# Editing a nanobody against a DUF4160 domain-containing protein

An aspartate in a loop, ringed by the binder's aromatic side chains, marked the site on this target, a DUF4160 domain-containing protein from Cytophagales. All structures and binding outcomes described here were computed, with none measured in an experiment.

Target sequence: MPTVALLDGIKIEIFFRDHVPPHIHATSAEHEVLIVIEDGSIYEGSLPRKQLRIAVEYVQNNRTKLLDIWEKYNQK

Starting nanobody: QVQLQESGGGLVQAGESLRLSCAASGGVSSLEQMGWFRQAPGKEREFVASIIIEIDLTYAMDFVKGRFTISRDNSKNTLYLQMNSLKPEDTAVYYCAAIERGGPRSARNYYDYWGQGTQVTVSS

Backbone model:
Amino acid sequence: MPTVALLDGIKIEIFFRDHVPPHIHATSAEHEVLIVIEDGSIYEGSLPRKQLRIAVEYVQNNRTKLLDIWEKYNQK
Amino acid sequence: QVQLQESGGGLVQAGESLRLSCAASGGVSSLEQMGWFRQAPGKEREFVASIIIEIDLTYAMDFVKGRFTISRDNSKNTLYLQMNSLKPEDTAVYYCAAIERGGPRSARNYYDYWGQGTQVTVSS
Repeated sequence: MPTVALLDGIKIEIFFRDHVPPHIHATSAEHEVLIVIEDGSIYEGSLPRKQLRIAVEYVQNNRTKLLDIWEKYNQK
Repeated sequence: QVQLQESGGGLVQAGESLRLSCAASGGVSSLEQMGWFRQAPGKEREFVASIIIEIDLTYAMDFVKGRFTISRDNSKNTLYLQMNSLKPEDTAVYYCAAIERGGPRSARNYYDYWGQGTQVTVSS
């Protein structure tokens, strides 16, 4: 599982989960959120408002990069 | 249970504008995200734009960026899509959709609630 970025104490990672659309995991301290790469929607979990904005904006600004990483590690 | 009702569709000429509305009712205080999708004849439904309500963060796909603006009126629980510089390629049924806070994770599919759709037809 690759760590894709570190943003002000937010770790962005790609974990493989069946039945979930292409997504990233954003972790800050004891909080974790799953964000769908295509549209930046929140699939599961939460972060405090400031960290959530940073994570969602990261996904929105890096969609192509994140989809490439997802496809490379999650399927053929 | 949330209900979504779109309005504002119609027939316009290329280059003109339309404003779509989506009135939300029911358990609207539990909504986390709202968005617009569209489906042209013979094509799969595609995402257009969304807003994450708690942080007021919007997103729109590149194919409409600069032309479509999503916004929401909290006091009326109404989502809008302002569509400018319309092209014949924008012809589709437009759907409003919403995601509810606290939905079951294993059963939560992408968007929980959908409207019936409103037709937008752009003639050349």

Numbering is sequential along each chain, without an antibody scheme. The aspartate, target D39, belonged to a stretch running from I37 to E44 that met all three of the nanobody's binding loops (CDRs). CDR2 also lay against a helical surface spanning target R49 to R63.

## Q to P at position 33

Binder Q33, in CDR1, rested against target S41 and hydrogen-bonded to the backbone of I42. With proline there, predicted affinity fell sharply, and no reliable pose emerged. Proline cannot donate a hydrogen bond and restricts the backbone, either of which may have mattered.

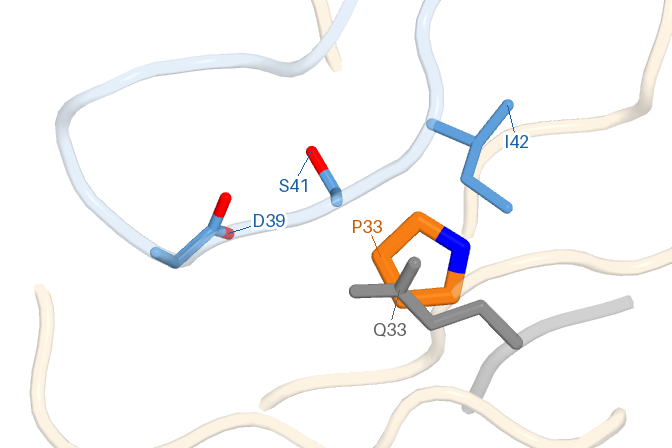
Q to P at position 33, with the old side chain in gray, the new one in orange and target D39, S41 and I42 in blue. Here and below, any dashes link polar atoms that lie close in one sampled model; the text follows the consensus of the predictions, so the two can differ.

## I to V at position 55

Binder I55, in CDR2, lay against target R49, L52 and R53, with a backbone hydrogen bond to R53. The valine variant came out behind in the prediction. Its placement was uncertain, but the shorter side chain may have covered the helix less well.

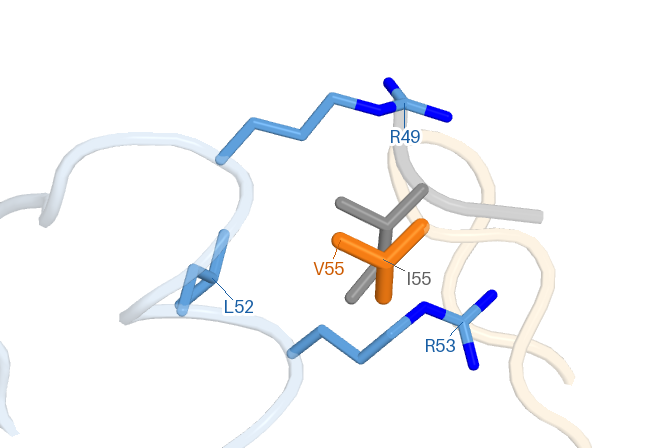
I to V at position 55, beside target R49, L52 and R53.

## S to V at position 50

Binder S50 only grazed target D39. Valine was computed to be unfavorable, and the complex had no dependable arrangement. A branched, nonpolar group may fit poorly beside a carboxylate.

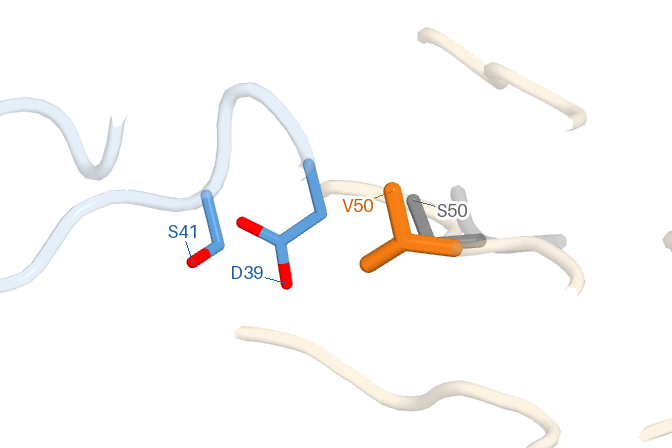
S to V at position 50, near target D39 and S41.

## D to Q at position 56 and R to K at 105

Binder D56 brushed target R53, while R105, in CDR3, lay against target Y43 and hydrogen-bonded to its backbone. Predicted binding was reduced. With two edits and no trustworthy pose, the cause remained open.

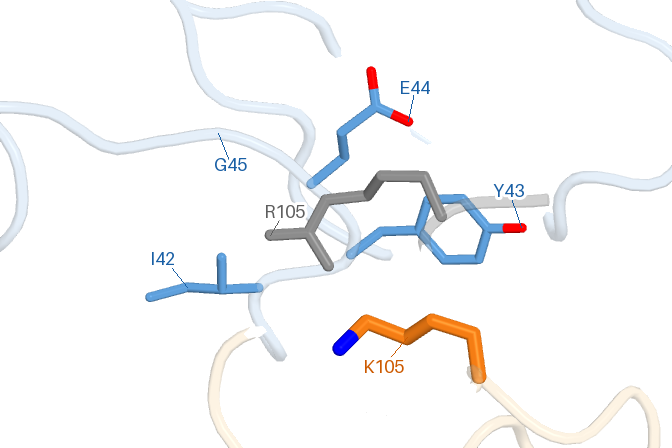
R to K at position 105, laid onto the earlier pose beside target I42, Y43 and E44.

## D to L at position 56 and Y to L at 59

Unlike the marginal D56, binder Y59 contacted target D39, Q60 and R63, hydrogen-bonding to the last. With leucine at both positions, predicted binding was essentially unchanged, and the starting design stayed. Binder L56 made no lasting contact, while L59 settled against target G40, V56 and Q60. Nonpolar packing may have compensated for the lost hydrogen bond.

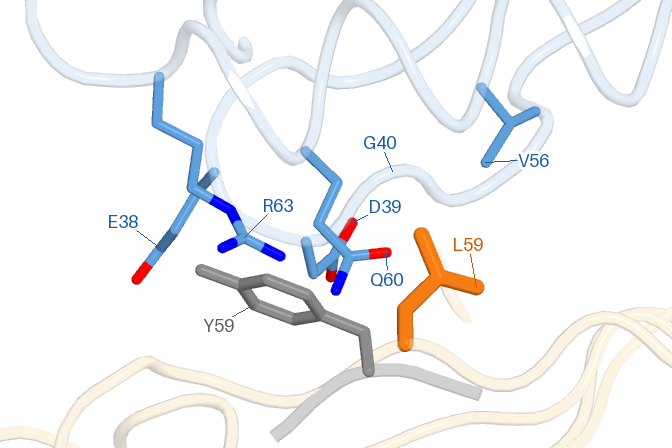
Y to L at position 59, among target D39, G40, V56, Q60 and R63.

## R to K at position 105 and Y to W at 111

Binder R105 held target Y43, and binder Y111 hydrogen-bonded to target D39. Predicted affinity rose sharply, making this the best design so far.

Binder K105 still touched target Y43, though without the backbone bond. Binder W111 kept the bond to target D39 and also packed against it, as an indole can through its NH and broad ring. Since the lysine had appeared in an unfavorable variant, tryptophan seemed the likelier cause, although it was not tested alone.

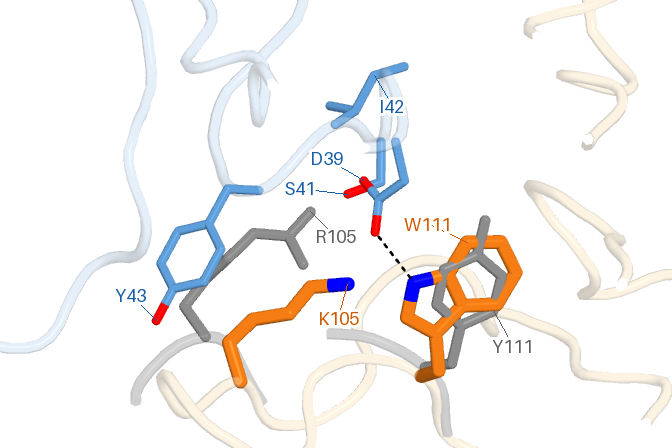
R to K at position 105 and Y to W at 111 near target D39 and Y43, with the old binder laid onto the new pose.

## T to D at position 58, R to Y at 108, Y to R at 110 and D to H at 112

Binder T58 made a backbone hydrogen bond to target Q60. Binder Y110 touched target P21, V36, D39 and Y43 and bonded to D39, whereas binder R108 and D112 had no steady partners. The variant came out ahead in the prediction, and all four edits were carried forward.

Binder D58 kept the backbone bond, and H112 stayed out of contact. Binder Y108 reached target V20, while R110 lay against target Y43 and bonded to the backbone of I42. Elsewhere, binder I55 reached target V56, and binder K105 gained a bond to the target Y43 backbone and a salt bridge with E44. CDR3 may have fitted the target loop better, but no single edit could be credited.

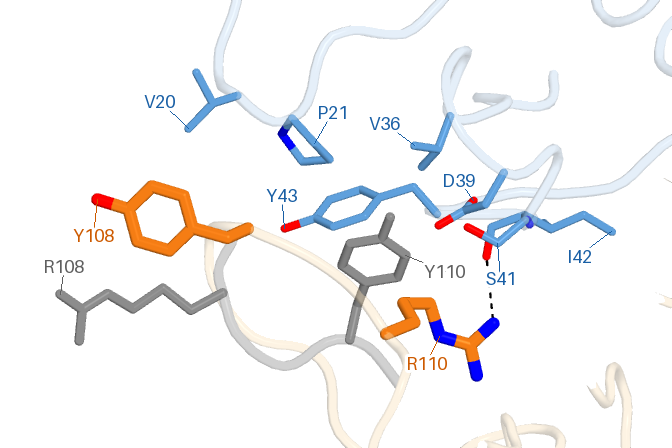
Y to R at position 110 and R to Y at 108, with target V20, P21, D39, I42 and Y43.

## W to H at position 111

Binder W111 both packed against target D39 and hydrogen-bonded to it. With histidine, predicted affinity fell. H111 kept the packing but lost the bond, perhaps because its smaller ring placed the donor poorly. Binder S106 also lost its backbone bond to target Y43, although CDR2 gained contacts.

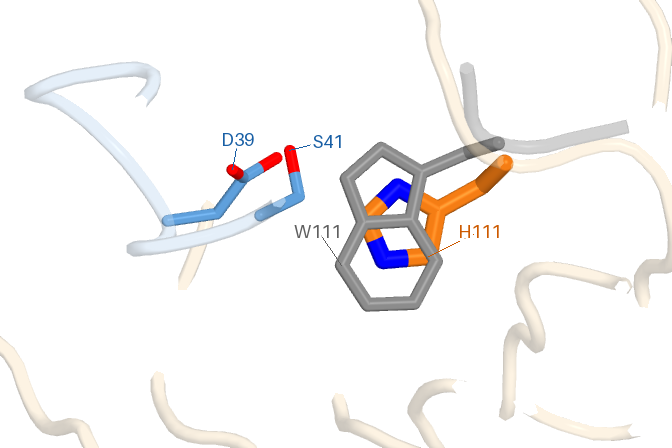
W to H at position 111, beside target D39 and S41.

## L to Y at position 57, Y to V at 59, K to S at 105 and A to S at 107

Binder L57 touched target V56 and E57. Binder Y59 now bonded to the target I37 backbone and lay among D39, G40, V56, V59, Q60 and R63. Binder K105 held target Y43 and E44, and A107 skimmed target V20, P21 and Y43. Predicted binding was greatly reduced.

Binder Y57 added contact with target R53 and a bond to Q60, but binder V59 retained only target D39, and both serines merely brushed target Y43. The losses from shortening positions 59 and 105 probably outweighed the gains.

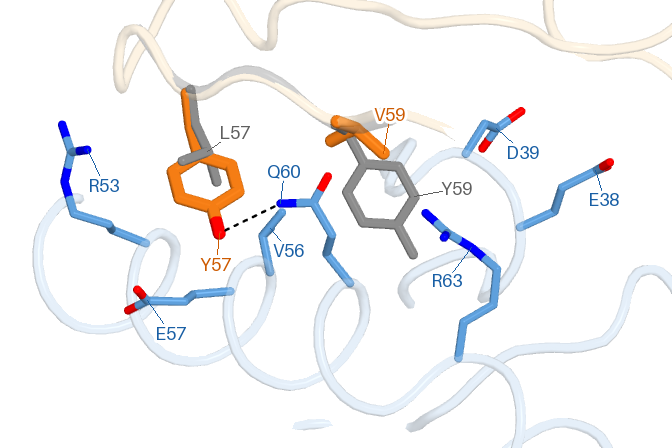
Y to V at position 59 and L to Y at 57, with target D39, R53, V56 and Q60.

## L to F at position 57

Binder L57 rested on target V56 and E57. Phenylalanine came out about level in the prediction and was not kept. Its ring additionally reached target R53 and Q60, suggesting that leucine already supplied the useful packing.

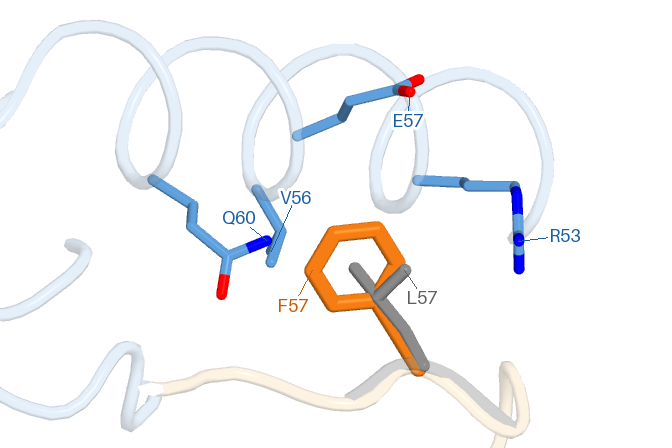
L to F at position 57, against target R53, V56, E57 and Q60.

## S to T at position 50, Y to R at 59, S to A at 106 and Y to D at 108

Binder S50 grazed target D39, and Y59 bridged the target's loop and helix. Binder S106 made a backbone bond to target Y43, and Y108 touched target V20. The combination was computed to be strongly unfavorable.

Binder T50 and A106 made only glancing contacts, R59 retained only target Q60, and D108 had no steady partner. The backbone bonds from binder D58 and A60 to target Q60 also vanished. Exchanging packed rings for charged groups plausibly loosened the interface.

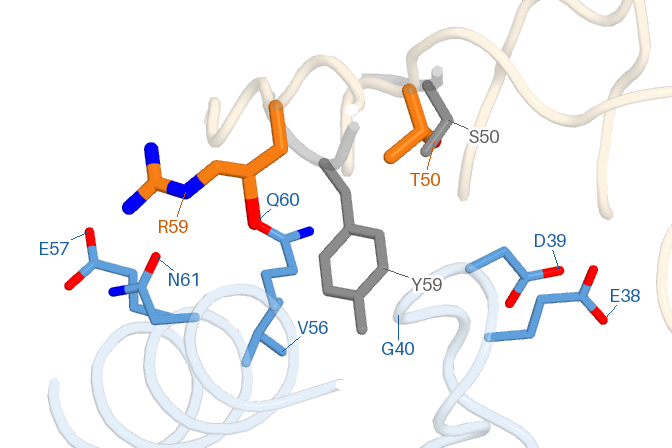
Y to R at position 59 and S to T at 50, near target D39, G40, V56 and Q60.

## E to L at position 32, S to R at 50, L to Y at 57 and S to F at 106

Binder E32 and S50 lightly touched target I42 and D39, respectively. Binder L57 lay on the helix, and S106 bonded to target Y43. This variant came out far behind in the prediction.

Yet binder L32 packed against target I42, R50 bonded to target Q60 and the backbones of D39 and G40, Y57 also bonded to target Q60, and F106 kept its backbone bond. Binder Q33 shifted its backbone partner from target D39 to I42, while binder F47 and I55 lost target E38 and V56, respectively. Crowding by arginine was possible, but the contacts did not explain so large a drop.

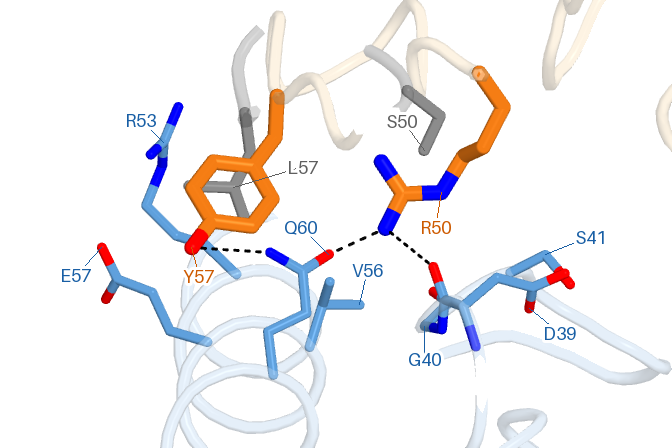
L to Y at position 57 and S to R at 50, with target D39, G40, R53 and Q60.

## I to H at position 52 and D to G at 56

Binder I52 leaned on target V56, and binder D56 skimmed target R53. Predicted affinity fell. Binder H52 only brushed target I42, G56 made a backbone bond to target R53, and Q33 lost its bond to target D39. Lost nonpolar packing or glycine's flexibility could have been responsible.

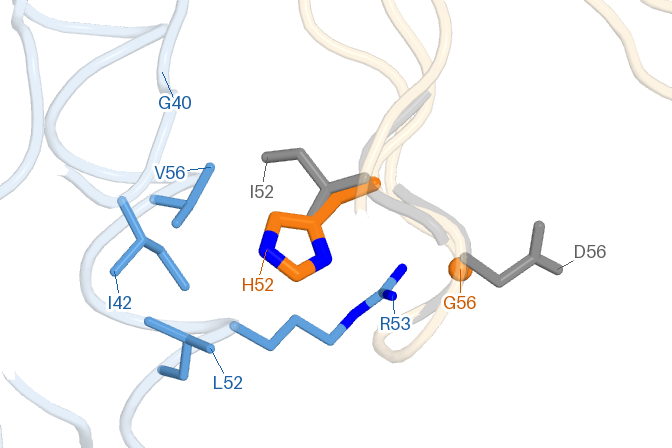
I to H at position 52 and D to G at 56, near target I42, R53 and V56.

## E to I at position 54

Binder E54 hydrogen-bonded through its backbone to target R49. Predicted binding was improved with isoleucine, and this became the best design so far.

The backbone bond persisted while the neighbors shifted. Binder D56 gained a backbone bond to target R53, L57 packed against that arginine, and binder I52 moved from target V56 to G40. The benefit therefore seemed indirect, perhaps from the branched side chain favoring a better CDR2 shape.

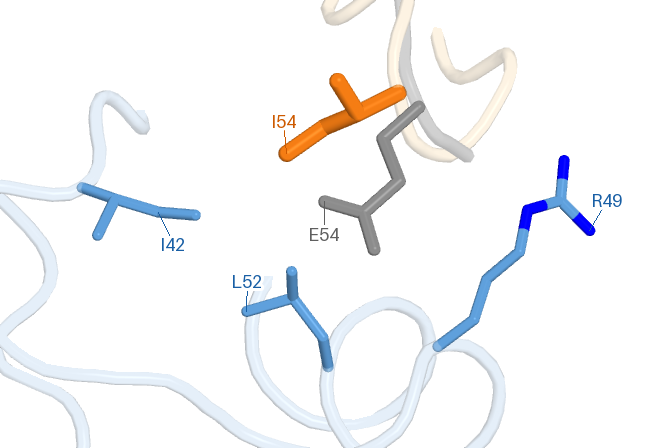
E to I at position 54, beside target I42, R49 and L52.

## S to E at position 50, S to G at 106, Y to I at 108 and R to Y at 110

Binder S50 sat near target D39, while binder S106, Y108 and R110 between them engaged target V20, I42 and Y43. Predicted affinity fell steeply, leaving no credible pose. Repulsion between glutamate and target D39 was one possible cause, and a weakened CDR3 grip was another.

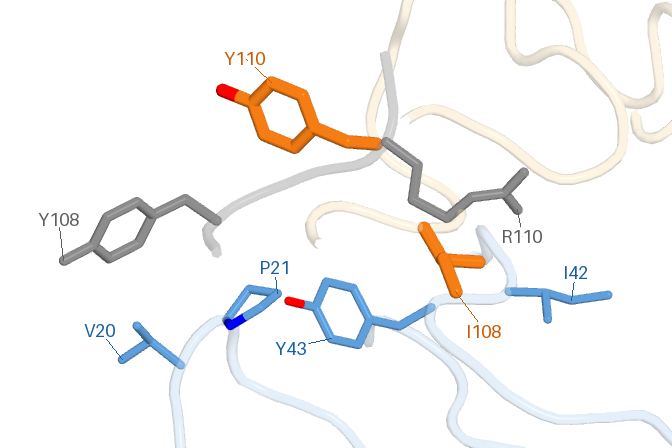
R to Y at position 110 and Y to I at 108, laid onto the earlier pose near target V20, P21, I42 and Y43.

## Q to W at position 33, I to Y at 55, Y to L at 59 and S to A at 106

Binder Q33 engaged target D39 and S41, and I55 covered target L52, R53 and V56. Binder Y59 spanned loop and helix, and S106 bonded to target Y43. The edits were computed to be highly unfavorable, and the binder could not be placed reliably. Leucine at 59 had been tolerated in another setting, so suspicion fell tentatively on the bulky rings at 33 and 55.

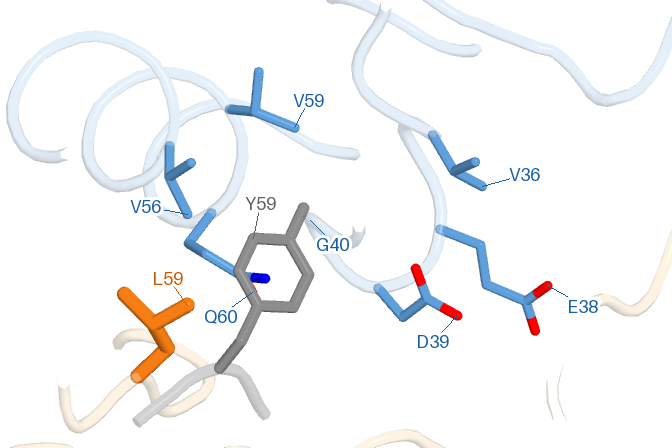
Y to L at position 59, among target D39, G40, V56, V59 and Q60.

## N to V at position 109

Binder N109 made only faint contact with target Y43. Valine came out behind in the prediction. It had no steady partner, and although binder R110 gained a bond to target S41, binder K105 and S106 lost theirs to target Y43. Asparagine may have supported a CDR3 conformation that valine adopts less easily.

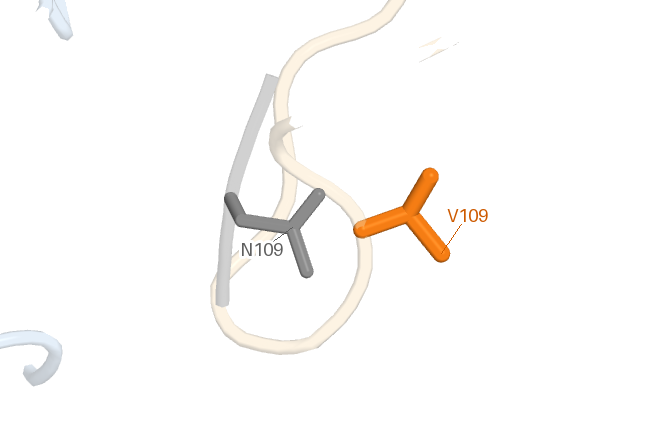
V in place of N at position 109, with no target residue close enough to draw.

## V to T at position 28, I to E at 54, Y to R at 108 and R to Y at 110

Binder V28 had no steady contact, I54 bonded to target R49, Y108 touched target V20, and R110 held target I42 and Y43. Predicted binding was reduced.

Binder T28 and R108 lacked stable partners, E54 kept the backbone bond, and Y110 returned to target P21, V36 and D39 while still touching Y43. Binder K105 switched its bond from the target Y43 backbone to that of I42. Three edits restored starting residues, probably undoing earlier gains.

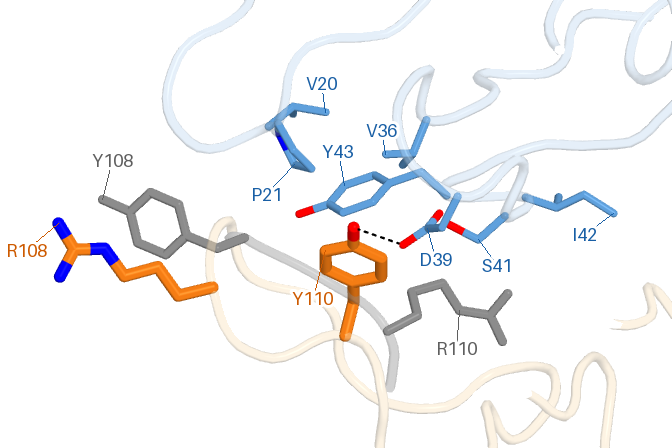
R to Y at position 110 and Y to R at 108, with target V20, P21, V36, D39 and Y43.

## I to V at position 55, Y to W at 59, Y to W at 108 and R to K at 110

Binder I55 covered target L52, R53 and V56, and Y108 touched target V20. Binder Y59 and R110 bonded to the backbones of target I37 and I42, respectively. The variant came out far behind in the prediction.

Both tryptophans spread over more of the target, but binder W59 and K110 moved their bonds to target E38 and Y43, respectively. Binder V55 lost target V56, and binder A60 and K105 lost their hydrogen bonds. Wider contact may have cost precision of fit, and valine at 55 had already been unfavorable alone.

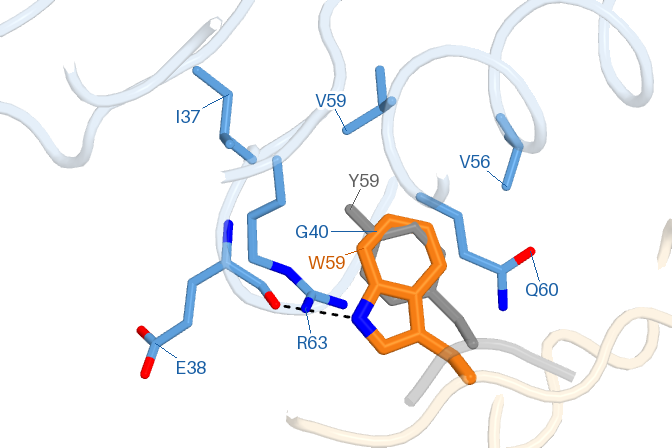
Y to W at position 59, among target I37, E38, V56, Q60 and R63.

## The final design

The best design overall was the one completed by E to I at position 54. It also carried T to D at 58, R to K at 105, R to Y at 108, Y to R at 110, Y to W at 111 and D to H at 112. It came out far ahead of the start in the prediction, with a confidently modelled interface.

Final sequence: QVQLQESGGGLVQAGESLRLSCAASGGVSSLEQMGWFRQAPGKEREFVASIIIIIDLDYAMDFVKGRFTISRDNSKNTLYLQMNSLKPEDTAVYYCAAIERGGPKSAYNRWHYWGQGTQVTVSS

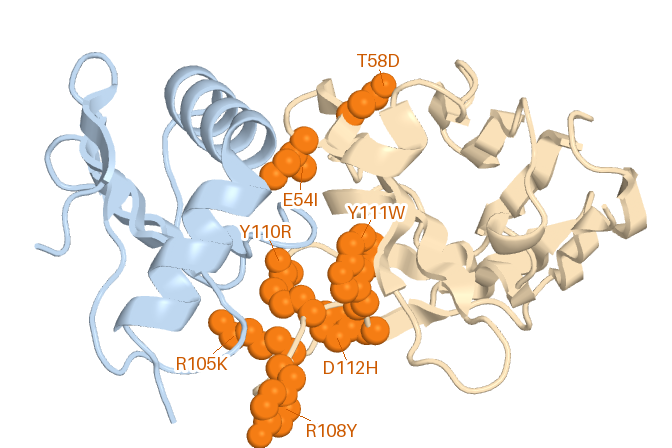
The whole final complex, with the target in pale blue, the binder in pale orange and side chains that differ from the start as orange spheres.

## What this target wants from a binder

Along the target loop, the predictions favored hydrogen-bond donors that also packed. These were binder W111 and Q33 at target D39, and the long, basic K105 and R110 along the backbone of target I42 and Y43. Binder Y108 added an aromatic contact with target V20. The CDR3 edits arrived in groups, so their individual shares remained uncertain.

Along the target helix, the predictions favored a largely nonpolar CDR2, with isoleucine at binder positions 52, 54 and 55 and leucine or phenylalanine at 57. Tyrosine at 59 bridged helix and loop, although leucine served about equally in one variant.

The predictions disfavored proline at binder position 33, valine at 55 or 109, and histidine at 111. Every variant that enlarged binder S50 also fell behind. Extra contacts alone were a poor guide, because several variants gained them while disturbing existing backbone hydrogen bonds, and their predicted affinity fell.